# Antibody substitutions against a YtkA-like domain

Target, a YtkA-like domain-containing protein from Priestia: MKKRISISIISLCLLLTACGQEPAQSTNAEQPKPLDVNLQGPGALQKNESGIYKAEVTYGDEKVKNDDVEMIEFEIEKKDGEGKGKMLKPKQIGDGVYEIQTSFSEPGTYTVQSHVSAKGTHNMPLITVTVK

Starting antibody Fv: VH: QVQLVQSGAEVKKPGASVKVSCKASGYVLALVATHWVRQAPGQGLEWMGWILALLDRENYAQKVQGRVTMTADTSTSTAYMDLRSLRSDDTAVYYCARQKNQKAMDVWGQGTTVTVSS VL: DIVMTQTPLSLSVTPGQPASISCKSSQSLVDEEGGDGLYWYLQKPGQPPQLLIYEASNRASGVPDRFSGSGSGTDFTLKISRVEAEDVGIYYCMQDFDSPYTFGQGTKVEIK

H: and L: mark the antibody's heavy and light chains, each numbered sequentially; target residues have no prefix. Every structure here is computed, and every binding outcome is a prediction from a modelled interface, not a measurement.

The site consists largely of strands and neighbouring loops. Initially, CDR-H1 and CDR-H2 cover the region around H115, G120 and H122, with CDR-H2 also reaching E75. CDR-H3 meets N66, D67, V69 and E70, and the light chain faces K89 and K91. Each variant is built from and compared with the best design so far, the parent sequence.

## H:L55M+H:R57E+H:K100W

Do these substitutions improve modelled complementarity with the target?

Prediction: No, binding worsens greatly, and the parent sequence stays.

In the parent, H:L55 rests against H115, H:R57 forms a salt bridge with E75, and H:K100 hydrogen-bonds to the D67 backbone. The variant cannot be placed reliably. Repulsion between H:E57 and E75 is plausible, but the other substitutions may also contribute.

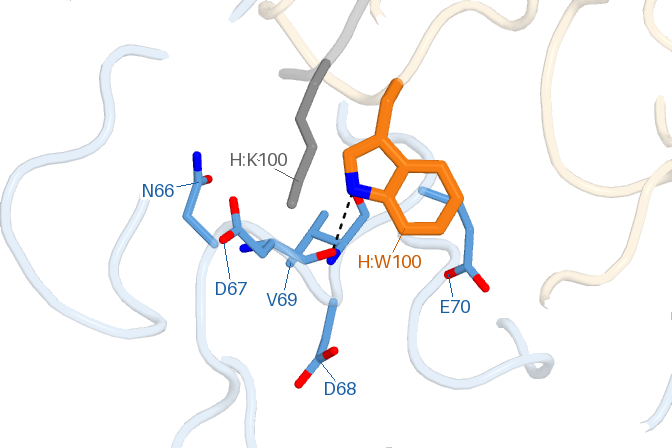
H:K100W near D67 and E70, with the old side chain gray, the new one orange and target residues blue. Only one of the repeated predictions is pictured each time, with dashes for its possible hydrogen bonds; the discussion ignores those that don't recur across predictions.

## H:L31I+H:K100R+L:E32L

True or false: this variant is expected to bind less well than the parent sequence.

Prediction: True, it binds less well and is dropped.

H:I31 keeps the backbone hydrogen bond to S117 but loses H122, perhaps because isoleucine branches earlier. H:R100 retains the D67 bond and adds contact with E70, while L:L32 loses glutamate's faint contact with L88. The antibody also shifts, separating H:R57 from M87.

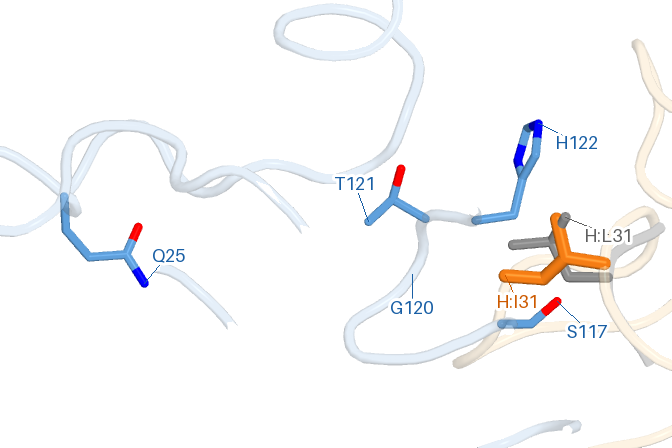
H:L31I with S117, G120, T121 and H122.

## H:V32L+H:D56G

What is the computed binding outcome of this pair?

Prediction: Essentially unchanged binding; the parent sequence stays.

H:L32 lies against E70, as valine does. H:G56 loses a backbone hydrogen bond to K84, while H:Q102 gains contact with K89. These changes may offset each other or simply matter little.

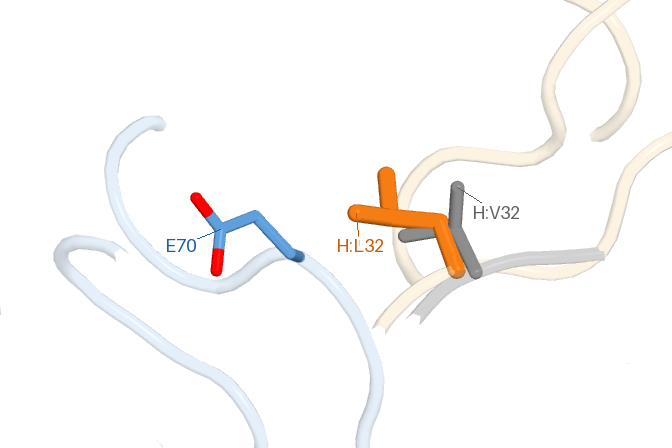
H:V32L beside E70.

## H:L55W+H:Q99R

Does this pair improve the modelled fit at the interface?

Prediction: No, binding worsens sharply, and neither substitution is kept.

The parent's H:L55 contacts H115, and H:Q99 grazes E70. No dependable arrangement emerges for the variant, so contacts cannot explain the loss. Tryptophan might crowd H115, or arginine might fit poorly near K89.

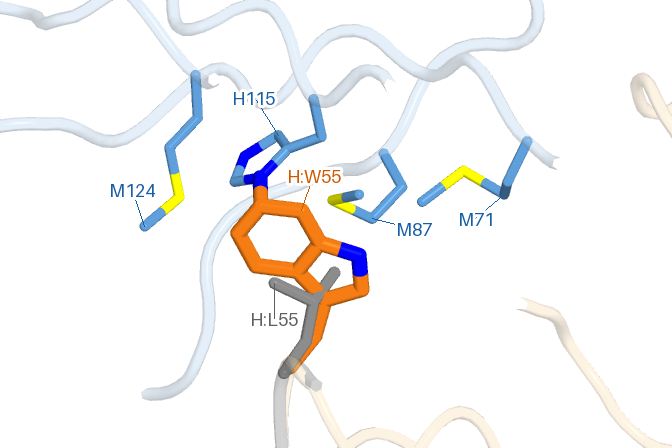
H:L55W with M71, M87, H115 and M124.

## H:L55V+L:E32N

True or false: with this pair, predicted binding falls below that of the parent sequence.

Prediction: True, it binds far less well and is discarded.

Both side chains shorten, which could withdraw H:L55's contact with H115 and L:E32's marginal one with L88. This is conjecture, since the variant's position on the target is uncertain.

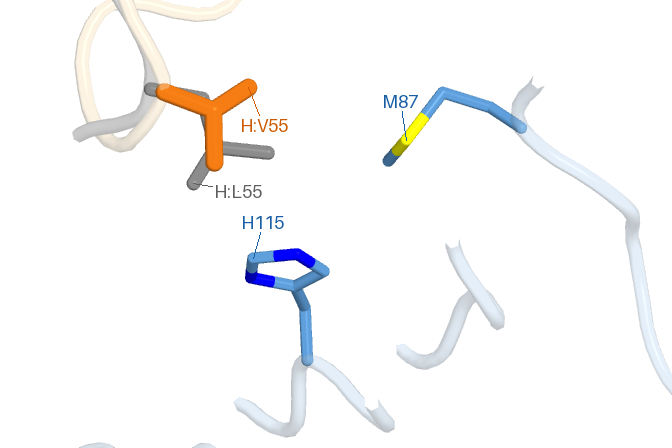
H:L55V with M87 and H115.

## L:E33Q+L:D96I

How would you characterise this variant's predicted binding?

Prediction: Improved binding; it becomes the parent sequence.

Where L:E33 leans on K91, L:Q33 contacts I100 and hydrogen-bonds to the Q101 backbone. Its amide can donate hydrogen bonds, unlike a carboxylate. L:I96 gives up the K89 salt bridge, but H:N101 gains bonds to the N66 and V69 backbones. Together, the new interactions apparently outweigh that loss.

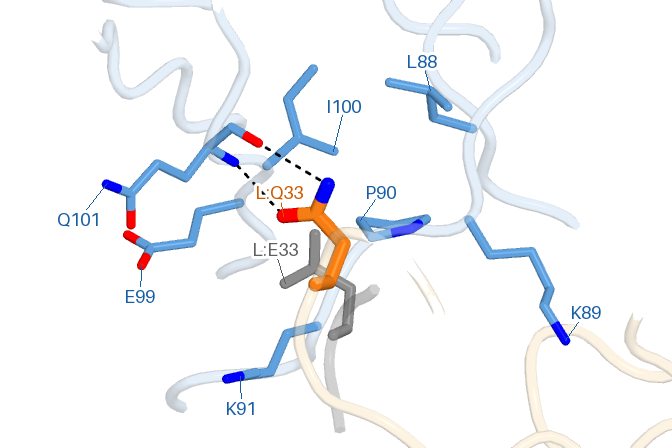
L:E33Q with K91, I100 and Q101.

## H:Q99E+L:D36Q

Do these substitutions improve computed complementarity?

Prediction: Yes, binding improves, and both carry forward.

H:Q99 only skims E70, whereas H:E99 forms a salt bridge with K89, the former partner of L:D96. This may compensate for the nearby negative charge of E73 and some lost contacts at H:K100 and H:N101. L:D36Q makes no lasting contact before or after, though an indirect contribution remains possible.

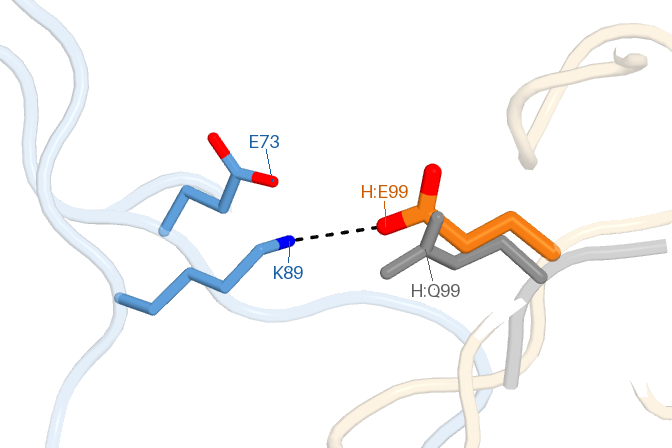
H:Q99E with E73 and K89.

## H:V28I+L:G35I+L:Y101W

True or false: this variant no longer matches the parent sequence in predicted binding strength, but falls short.

Prediction: False; it binds better and becomes the parent sequence.

H:I28 keeps the G120 contact, L:I35 newly brushes K89, P90 and K91, and L:W101, like the tyrosine, has no persistent target contact. Other gains appear elsewhere: H:L54 against M124, L:E32 against L88 and L:I96 against K89. The larger side chains may help seat the loops, but none can be credited alone.

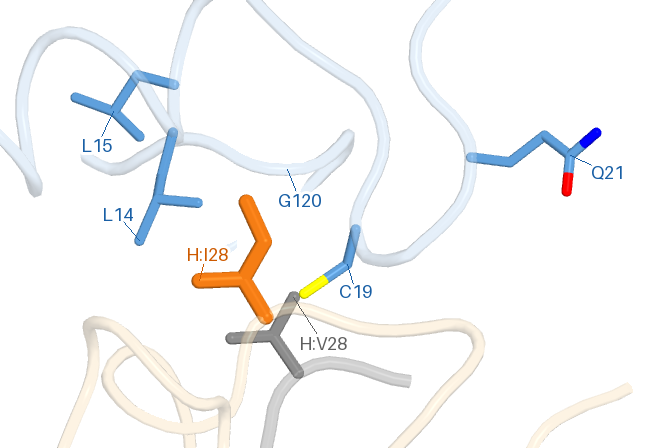
H:V28I with G120, L14, L15, C19 and Q21.

## H:I28L+L:E32R+L:I35V

What binding outcome is expected from these substitutions?

Prediction: Impaired binding; the parent sequence stays.

L:E32 has a salt bridge to K86, a contact with L88 and a hydrogen bond to T102. Arginine loses these and merely grazes S103. Since H:L28 still meets G120 and L:V35 rests against K91, the charge reversal is the likeliest cause.

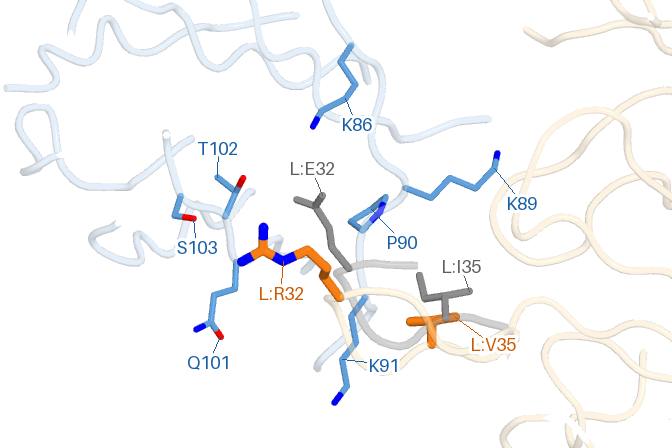
L:E32R+L:I35V with K86, K91, T102 and S103.

## H:N101E+H:Q102S+H:K103L

Do these CDR-H3 substitutions improve modelled complementarity?

Prediction: No, binding worsens greatly, and the variant is dropped.

The hydrogen bonds from H:N101 and H:Q102 to N66 disappear, as does the H:K103 salt bridge with D67. H:E101 keeps its V69 and E70 contacts and pairs with K89, which H:L103 contacts and H:S102 brushes. Engaging K89 apparently cannot replace the polar hold on N66 and D67.

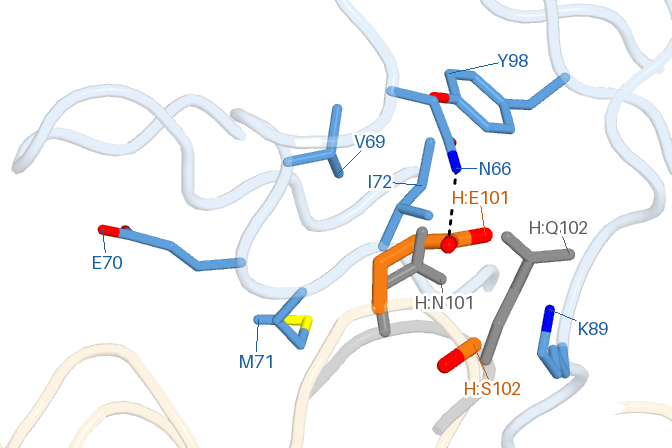
H:N101E+H:Q102S with N66, V69, E70 and K89.

## H:K100Y+L:I35Q

True or false: with this pair, the antibody is no longer expected to bind as well as the parent sequence.

Prediction: False; it binds about as well, and the parent is retained.

H:Y100 preserves the D67 backbone bond and adds packing against D67 and V69. L:Q35 turns glancing contacts into hydrogen bonds with the K89 and P90 backbones. However, L:E32 loses L88 and L:Q33 loses its bond to K91, possibly cancelling the gains.

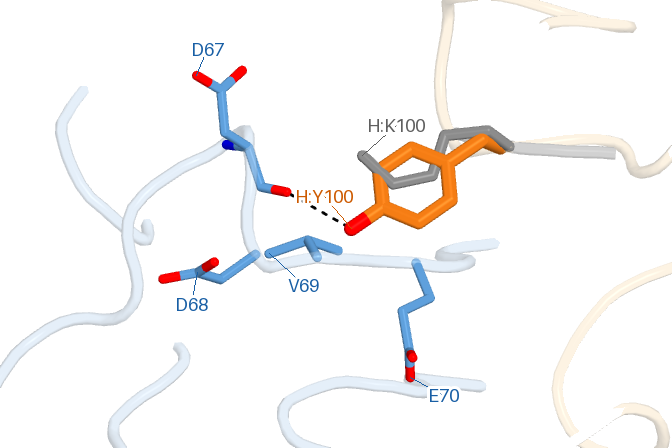
H:K100Y with D67, D68, V69 and E70.

## H:L54I+H:D56F+L:Q33K

How would you characterise the computed outcome here?

Prediction: Severely impaired binding; nothing carries forward.

H:I54 keeps H122 but loses M124. H:F56 trades faint contact with K84 for I5, and L:K33 leaves I100 and Q101 for the K89 backbone. The antibody shifts, suggesting that the new contacts come at the expense of the overall fit.

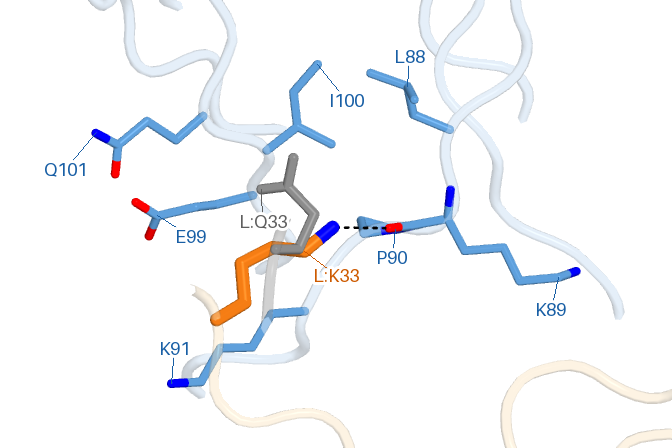
L:Q33K with K89, K91, I100 and Q101.

## H:K100M+L:I96Y

Does this pair improve the predicted fit to the target?

Prediction: No, binding worsens, so the parent sequence stays.

H:M100 still touches E70 but cannot donate the hydrogen bond to D67 that lysine, arginine and tyrosine all make. L:Y96 keeps the K89 contact. The missing bond may matter, although contacts with M124, L88 and K91 also disappear.

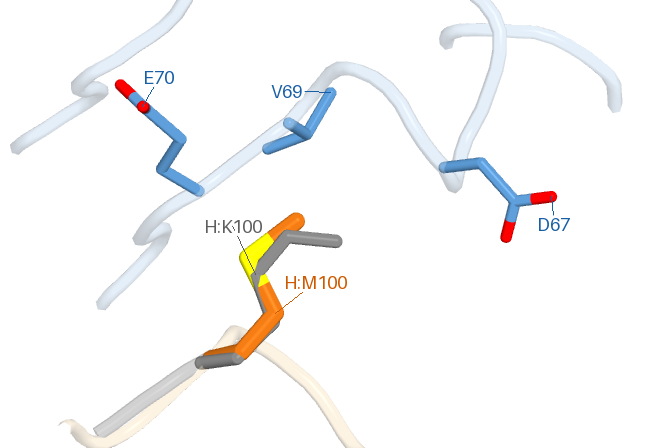
H:K100M with D67, V69 and E70.

## H:D56Q+H:R57M+L:I96W

True or false: this variant's modelled binding is weaker than that of the parent sequence.

Prediction: True, it binds much less well and is not kept.

H:M57 loses arginine's E75 salt bridge, G85 backbone bond and contacts with K84 and M87, meeting I7 instead as the antibody moves. H:Q56 drifts from K84, while L:W96 stays against K89. Losing the arginine probably dominates, though no variant isolates it.

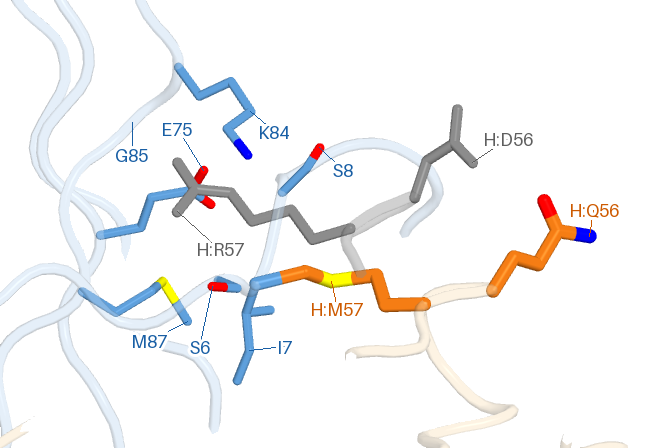
H:R57M+H:D56Q with I7, E75, K84, G85 and M87.

## The resulting design

The best design carries H:V28I+H:Q99E+L:E33Q+L:G35I+L:D36Q+L:D96I+L:Y101W. It is predicted to bind far better than the starting antibody, through a confidently modelled interface.

Final sequence: VH: QVQLVQSGAEVKKPGASVKVSCKASGYILALVATHWVRQAPGQGLEWMGWILALLDRENYAQKVQGRVTMTADTSTSTAYMDLRSLRSDDTAVYYCAREKNQKAMDVWGQGTTVTVSS VL: DIVMTQTPLSLSVTPGQPASISCKSSQSLVDEQGIQGLYWYLQKPGQPPQLLIYEASNRASGVPDRFSGSGSGTDFTLKISRVEAEDVGIYYCMQIFDSPWTFGQGTKVEIK

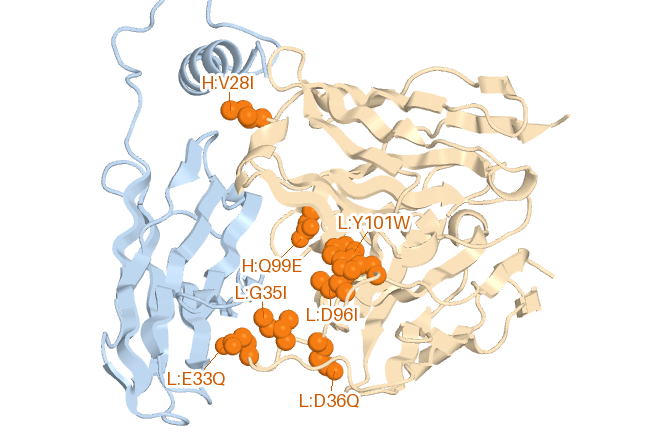
The final complex, with the target pale blue, the antibody pale orange and substituted side chains as orange spheres.

## What this target wants

The predictions favor matched charges: H:R57 with E75, H:K103 with D67, H:E99 with K89 and L:E32 with K86. They also favor amides at H:N101 and H:Q102 for N66, another at L:Q33 for the Q101 backbone, and a hydrogen-bond donor at H:100 for the D67 backbone.

Aliphatic side chains complete the modelled interface: H:I28 on G120, H:L31 and H:L54 around H122, H:L55 on H115 and L:I96 on K89.

The predictions argue against reversing or removing those paired charges, replacing the amides, or reshaping the leucines at H:31, H:54 and H:55. Extra contacts appear to offer little when established ones are lost. Because every variant combines substitutions, these preferences for individual positions remain inferences.